Binder design against a bacterial DinB-like domain-containing protein

The binder covers a mixed surface on this bacterial DinB-like domain-containing protein. One part is a helix and adjoining loop that display serines next to a short hydrophobic stretch. The rest offers charged and aromatic side chains, exposed loop backbone and a group of histidines.

Target sequence: MVTTQPSSTNAWTDFLEHFRETLATASPRLRAISESQSVIPKAEGKWSSKEIVGHLIDSAANNHQRFVRAQFSDELVFAGYEPNEWIRVQHYMDEPWADLVQLWQLYNQHILHLMSFVPTETRTKLRSKHNLHQIASDTISENDAVTLDYFMRDYLDHMKKHLGQILA

Starting binder sequence: GNYDDPSDDDMGPLGRPKTPEEKRLYKMFIAIAIAIVKIEKMLDKMEKENANSALLATIRAMKRLLMAFLRFIIRLRRRVLGQR

Modelled complex:
């Protein structure tokens, strides 16, 4: 069977558009949440909206660097981090909600930009050495080879999960 | 889960309150936050109904005081729970 090479409808182009739409749709809805609403926990002992956005900023900071570093190595092996410790030391609860939403939005616009320039060969290269079983949102076996493509899609899936906790 | 995403038990840097002091601070935190939200809704309604500007200013001042107290309670809870 012969397949045509689509440029405008391929899976990667669709993913990048979905990421852009996710940011564009979520941003005004997040800004509509008031400062006082942003600090109320979703349930007893759970993160507030402000803490969830803080976690998404920390996720952006860590994964931005991972996506850059992945382009200079054959491996996908990265240090993890402790989300509650990171939220604690960042003092997100002491920052204005509007500023955190803006930082989250702009940082992810940059990450989307970065993803769009990753060469296809680099994105799709199969990598047998990784620790995604420890750091990725979705379950994955240590013994399965993975791609940077998979890891970048996992990043958006994780973001959408947390946006759902805020915007349900 | 994975190391970068907390489990349900680890979601929330202040965690569930355990001691009587922590439970009292949590209740106070929630009560103050809810009161501010109710005041915000009242202000929105009053502005739509063209309420007296002096009354609006008074209610906004009360909101600002409650916001300052909320910030204080957030920091106090962090100290009691061992947050830095």

The 84-residue binder meets this surface with a long, acidic N-terminal loop and two helices. All structures and binding outcomes here are computed predictions, not measurements. Each mutant is built on and compared with the reference, the best design up to that point.

1. Pro17Glu changes a binder loop proline that only grazes target Glu44. Predicted binding resembles that of the reference, so the starting design stays. The glutamate finds no steady partner, while the binder's first helix gains contact with target Ile40 and loses some with Pro41 and Glu44. The proline appears dispensable.

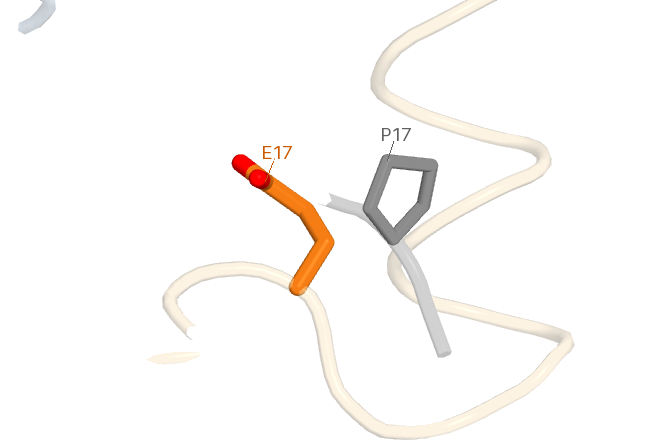
Pro17Glu, with the old binder laid onto the new pose, shows the old side chain in gray and the new in orange; target residues, blue in these close-ups, are too distant to draw here. These views use one predicted model apiece and draw its polar contacts as dashes; only those that persist from model to model count as bonds in the text.

2. In Asp4Ser/Met11Arg/Tyr26Phe/Arg84Phe, the best-connected binder residue replaced is Asp4, which forms a salt bridge with target Arg66, hydrogen-bonds to the Tyr81 backbone and touches Ile135. Binder Tyr26 rests against target Glu44, while Met11 and Arg84 are peripheral. The mutant is predicted to bind more weakly than the reference. It cannot be placed reliably; losing the Asp4 salt bridge is a plausible cause, though not isolated.

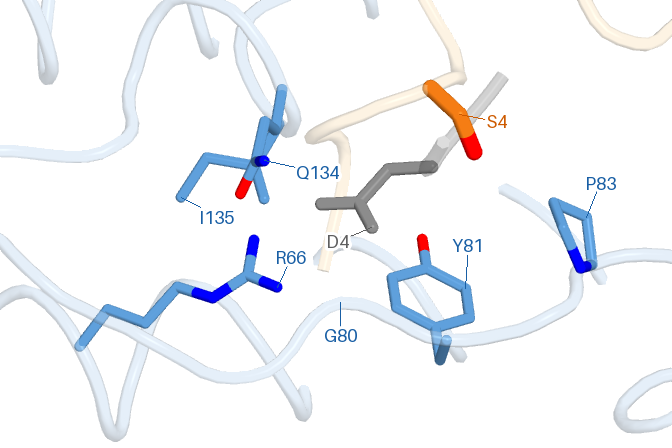
Asp4Ser, laid onto the earlier pose, with target Arg66, Tyr81, Ile135 and their neighbours.

3. Asp8Glu lengthens a binder loop residue whose backbone hydrogen-bonds to target Lys46. Computed binding is flat against the reference, and the change is not kept. The bond survives, as one would expect of a main-chain contact, and binder Pro13 picks up target Asn84.

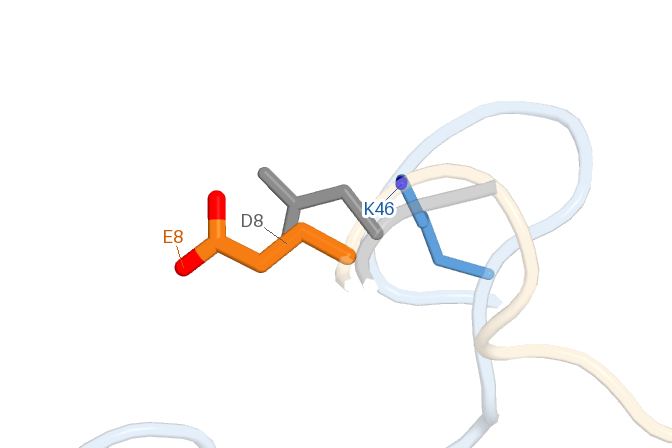
Asp8Glu beside target Lys46.

4. Glu40Asp/Arg75His alters both binder helices. Glu40 hydrogen-bonds to target Ser34 and Ser36, and binder Arg75 pairs with target Asp94. Next to the reference, this mutant is predicted to bind far worse. No dependable pose emerges. Aspartate may fall short of the serines, and histidine, shorter and mostly neutral, is a poor substitute in a salt bridge; either could be responsible.

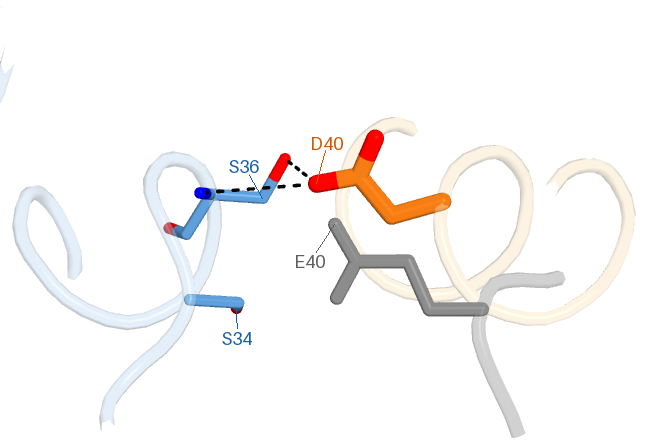
Glu40Asp with target Ser34 and Ser36.

5. Gly12Ala/Glu40Lys adds a methyl group where the binder loop skims target Gly45, Trp47 and Asn84, and reverses the charge facing the serines. The modelled effect is a large reduction in binding. The pose is uncertain. Lysine's side chain cannot accept hydrogen bonds from the serines, but alanine could also restrict the loop.

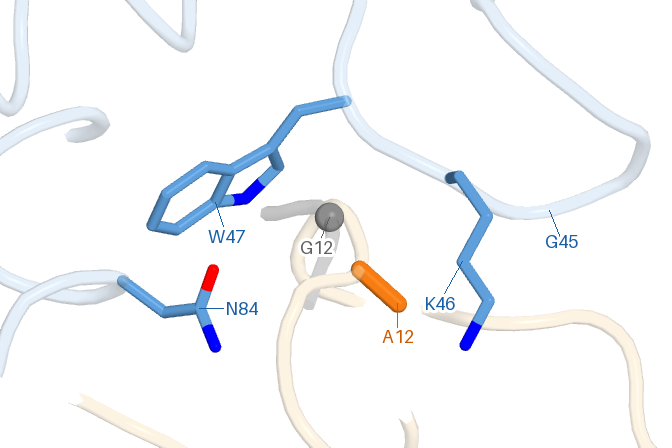
Gly12Ala among target Gly45, Lys46, Trp47 and Asn84.

6. Tyr3Gln/Tyr26Lys removes two binder rings. Tyr3 lies against target Gln134 and shares a backbone hydrogen bond with it, while binder Tyr26 meets target Glu44. Predicted binding trails that of the reference. With no trustworthy pose, I can only suspect lost aromatic packing, which a positive charge near Glu44 does not seem to offset.

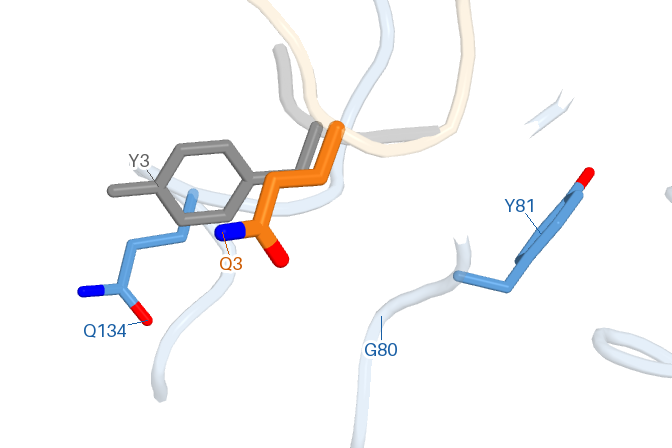
Tyr3Gln with target Gly80, Tyr81 and Gln134.

7. Glu40Gln changes only the binder's partner for target Ser34 and Ser36. Against the reference, the mutant is computed to bind far more weakly. Its placement is unresolved. Glutamine keeps the length but trades the carboxylate for a neutral amide, which suggests that the serines favor a charged hydrogen-bond acceptor.

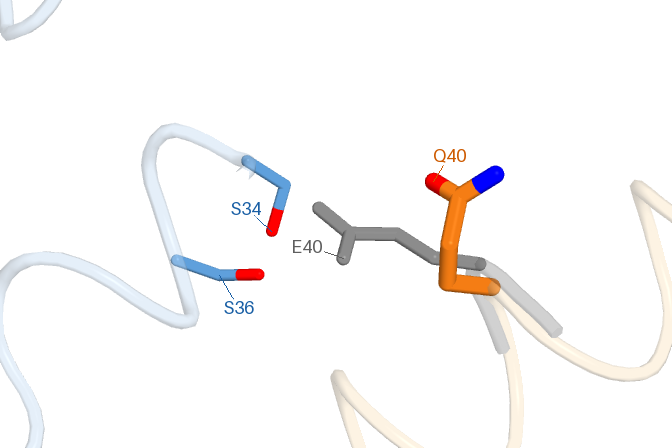
Glu40Gln, laid onto the earlier pose, with target Ser34 and Ser36.

8. Asp5Glu/Ile30Leu makes two conservative changes. Binder Asp5 hydrogen-bonds to target His158 and His162 and pairs with Lys161; binder Ile30 sits against target Pro41. Predicted binding goes up, and this mutant becomes the reference. Glu5 gives up the salt bridge but keeps those histidines and reaches target His55, whereas binder Leu30 only brushes the target. The longer acid is the likelier explanation, although the changes are not separated.

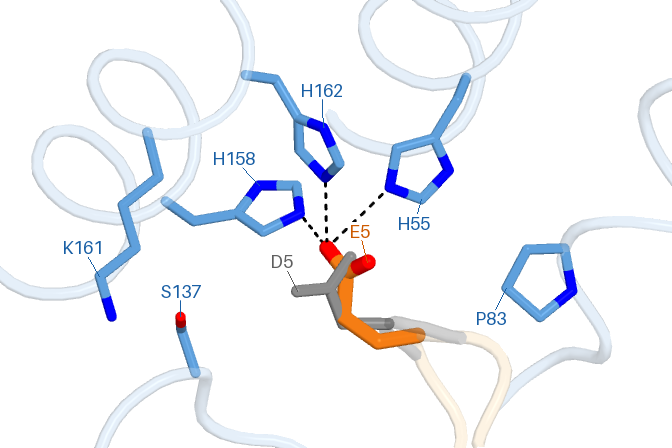
Asp5Glu with target His55, His158, Lys161, His162 and their neighbours.

9. Pro13Ala/Ala33Leu/Ile74Val/Arg78Ala spans the interface. Binder Pro13 nestles among target Glu51, Asn84, Ile87 and Arg88. On the binder helices, Ala33 meets target Ile40, Ile74 meets target Val39 and Met93, and Arg78 engages target His91 and Asp94. The mutant is expected to bind far worse than the reference. No clear binding mode remains; trimming three side chains and enlarging another could create both gaps and crowding.

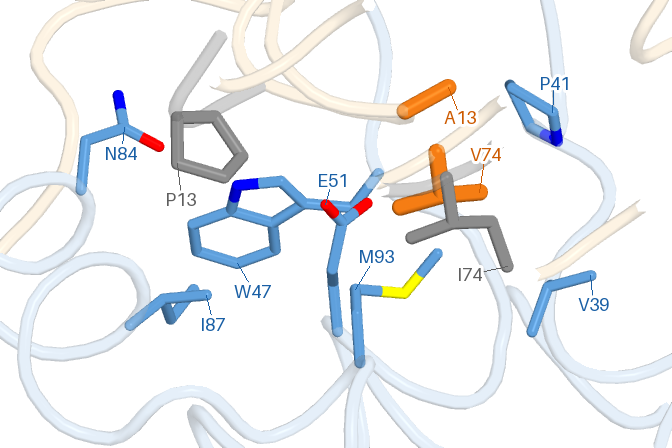
Pro13Ala and Ile74Val, laid onto the earlier pose, with target residues including Val39, Glu51, Asn84, Ile87 and Met93.

10. Tyr3Arg/Glu5Asp/Pro13Gly/Ala33Leu changes the binder residues facing, respectively, target Gly80 and Gln134, the histidines, the patch around Ile87, and Ile40. Together they sharply reduce predicted binding. The complex is too uncertain to interpret. Ala33Leu is shared with the previous mutant, but so is the loss of Pro13.

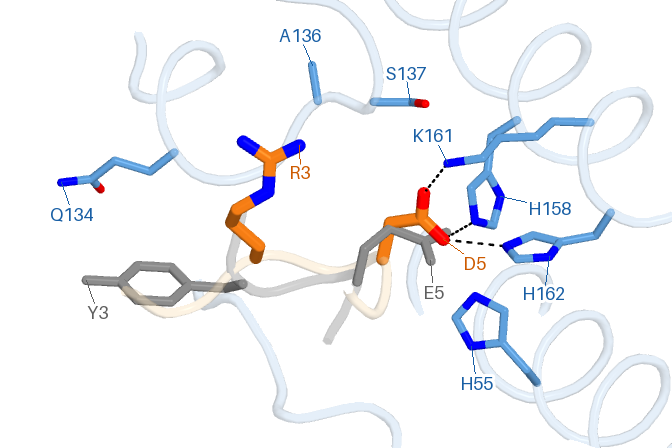
Glu5Asp and Tyr3Arg with target residues including His55, Gln134, His158 and His162.

11. Pro13Gly/Arg16Gln removes that same binder proline, along with an arginine lying near the like charge of target Lys46. Modelled binding is about that of the reference, which stays. Both new residues make only glancing contact, while binder Asp10, Met11 and Tyr26 gain contacts with target Asn84, Trp47 and Pro41, respectively. These, or relief of repulsion, may compensate for the proline.

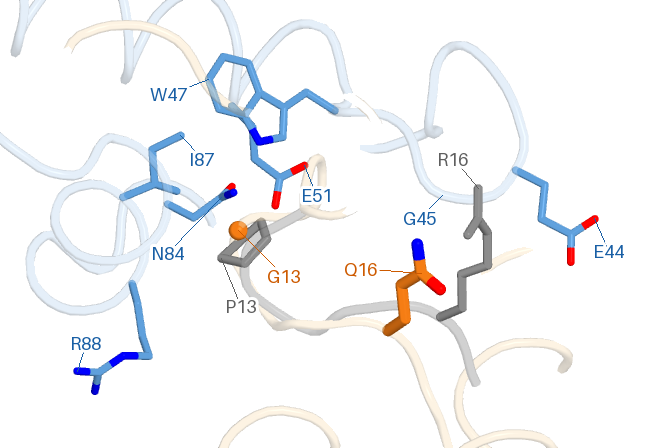
Pro13Gly and Arg16Gln with target residues including Gly45, Trp47, Glu51 and Asn84.

12. Phe29Leu replaces a ring on the binder's first helix that covers target Val39 and Pro41. The prediction is for much weaker binding than the reference. No convincing pose is found. Leucine is hydrophobic too, so the patch probably needs the breadth and flat face of the ring.

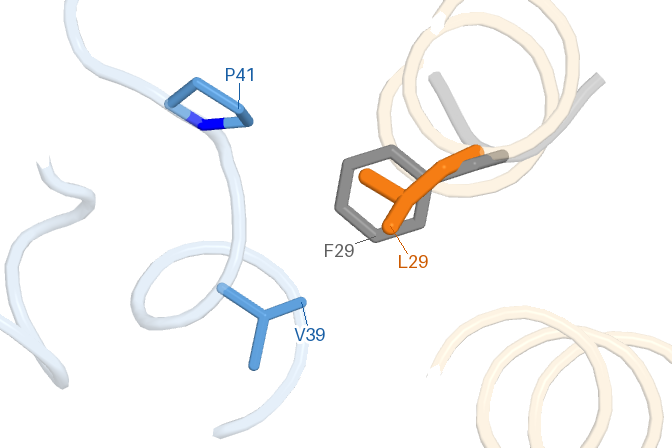
Phe29Leu with target Val39 and Pro41.

13. Asp9Gln/Pro13Lys/Tyr26Arg/Phe29Gln changes binder Asp9, which has no steady partner, and puts polar side chains where the binder meets target Ile87, Glu44 and the Val39–Pro41 patch. Computed binding is down against the reference. The pose shifts: binder Gln29 touches target Pro41 but not Val39, and binder Met11 reaches target Lys161, His162 and Gln165. Lost ring packing may again contribute, with the rearrangement perhaps softening the cost.

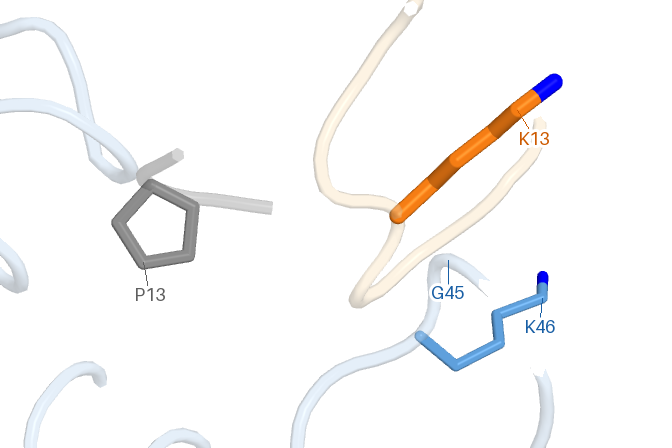
Pro13Lys, with the old binder laid onto the new pose, near target Gly45 and Lys46.

14. Met11Glu puts an acid at a binder loop position whose backbone hydrogen-bonds to target Asn84. Next to the reference, it is predicted to bind better, and it is carried forward. Glu11 keeps the same bond, and binder Asp8 gains a salt bridge with target Lys161. Since the new side chain has no partner of its own, the benefit may be indirect.

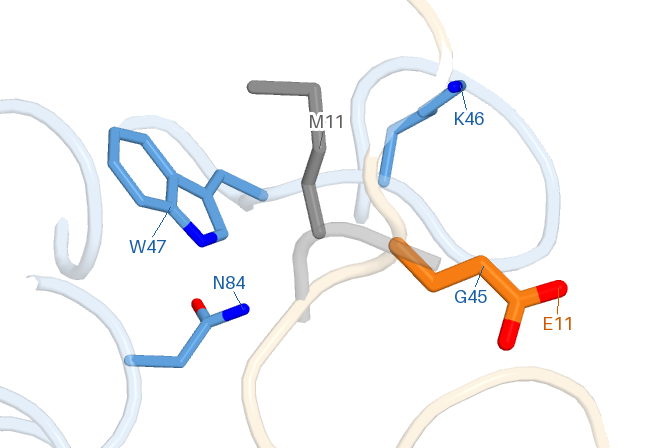
Met11Glu with target Gly45, Lys46, Trp47 and Asn84.

15. Ala33Leu, now alone, enlarges the binder residue lying against target Ile40. Its computed effect is to reduce binding greatly. The binder has no well-defined position, probably because there is little room for more than a methyl group. This change could by itself account for mutants 9 and 10.

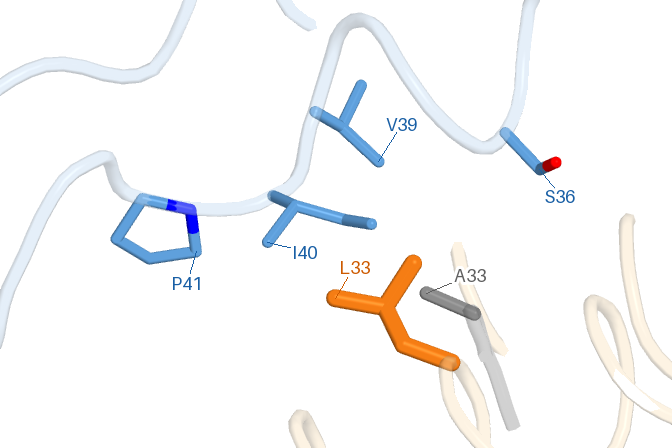
Ala33Leu with target Ser36, Val39, Ile40 and Pro41.

16. Leu14Tyr/Gln83Arg changes two binder residues without lasting target contacts, one in the loop and one ending the second helix. Predicted binding surpasses that of the reference, and both are kept. Tyr14 lies against target Arg88, with which binder Pro13 also gains packing and a backbone hydrogen bond. Aromatic rings pair well with arginine, and binder Arg83 remains unengaged, so I suspect the tyrosine, though it is not tested alone.

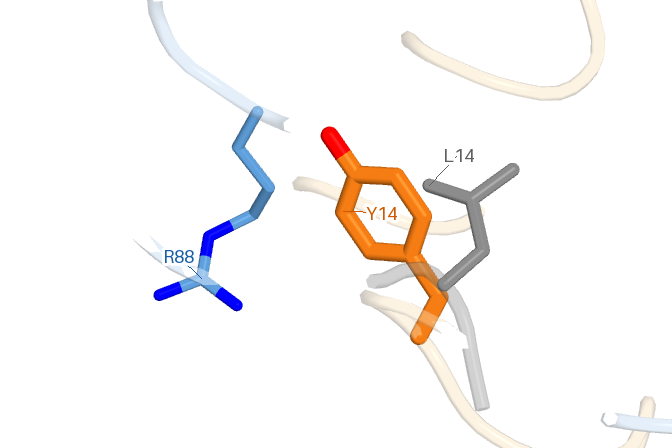
Leu14Tyr beside target Arg88.

17. Ile34Leu/Glu40Met changes a binder residue that just reaches target Ile40 and replaces the acid bonded to target Ser34 and Ser36. The mutant is modelled to bind more weakly than the reference. Binder Leu34 now contacts target Ile40 and binder Met40 leans on target Ser36, but the serine hydrogen bonds disappear, as do loop bonds to target Gly45, Lys46 and Asn84. Added packing apparently cannot replace them.

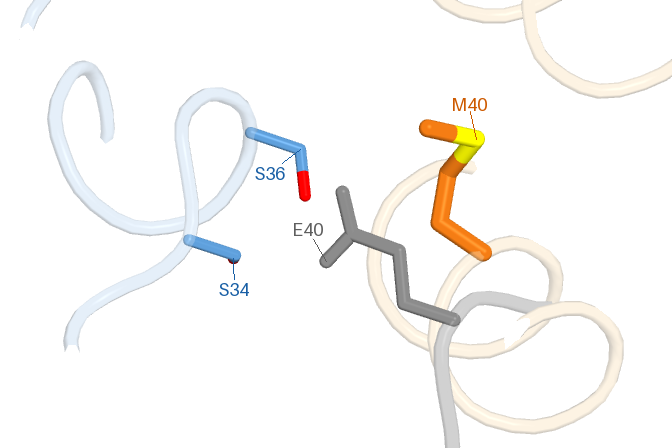
Glu40Met with target Ser34 and Ser36.

18. Glu5Tyr/Asp10Pro/Met62Gln/Leu65Ala replaces the binder acid bonded to the target histidines, an aspartate skimming target Gly45 and Lys46, and two second-helix residues without steady target contacts. Predicted binding goes up, making this the reference. Tyr5 exchanges the histidine hydrogen bonds for packing along target Ile135, Ala136, Ser137 and His158. Binder Asn2 and Tyr3 gain contacts with target Gln134, and binder Asp9 pairs with target Lys46, although binder Pro6 leaves target Trp47 and Pro83. The ring's packing and a loop stiffened by Pro10 are plausible contributors, but neither is isolated.

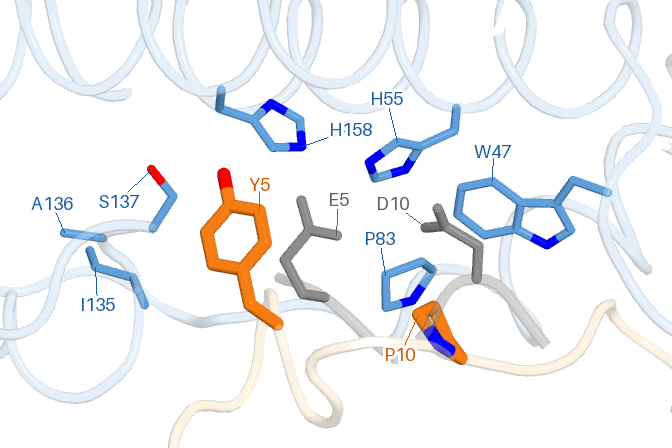
Glu5Tyr and Asp10Pro with target residues including Trp47, Ile135, Ala136, Ser137 and His158.

Mutant 18 is the best design overall, predicted to bind far better than the start and with a confidently modelled interface. It carries Asp5Tyr/Asp10Pro/Met11Glu/Leu14Tyr/Ile30Leu/Met62Gln/Leu65Ala/Gln83Arg.

Final binder sequence: GNYDYPSDDPEGPYGRPKTPEEKRLYKMFLAIAIAIVKIEKMLDKMEKENANSALLATIRAQKRALMAFLRFIIRLRRRVLGRR

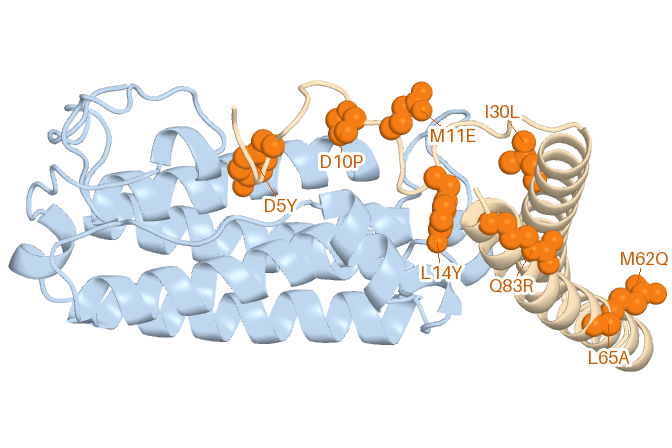
The final complex, with the target pale blue, the binder pale orange and side chains that differ from the start as orange spheres.

The predictions most clearly favor three features on the binder's first helix: phenylalanine at 29 over target Val39 and Pro41, a small residue at 33 against target Ile40, and glutamate at 40 for target Ser34 and Ser36. The best design also retains binder Tyr3 against target Gln134, Asp4 opposite target Arg66, Ile74 against target Met93, and Arg75 and Arg78 opposite target Asp94, though these are changed only in combination.

The binder loop is more adaptable. Favored designs have glutamate at 11 and, alongside other changes, tyrosines at 5 and 14 to cover the target's Ile135–Ser137 stretch and Arg88. The predictions argue against losing the ring at 29, adding bulk at 33, or neutralizing or reversing the charge at 40, however conservative the change may look.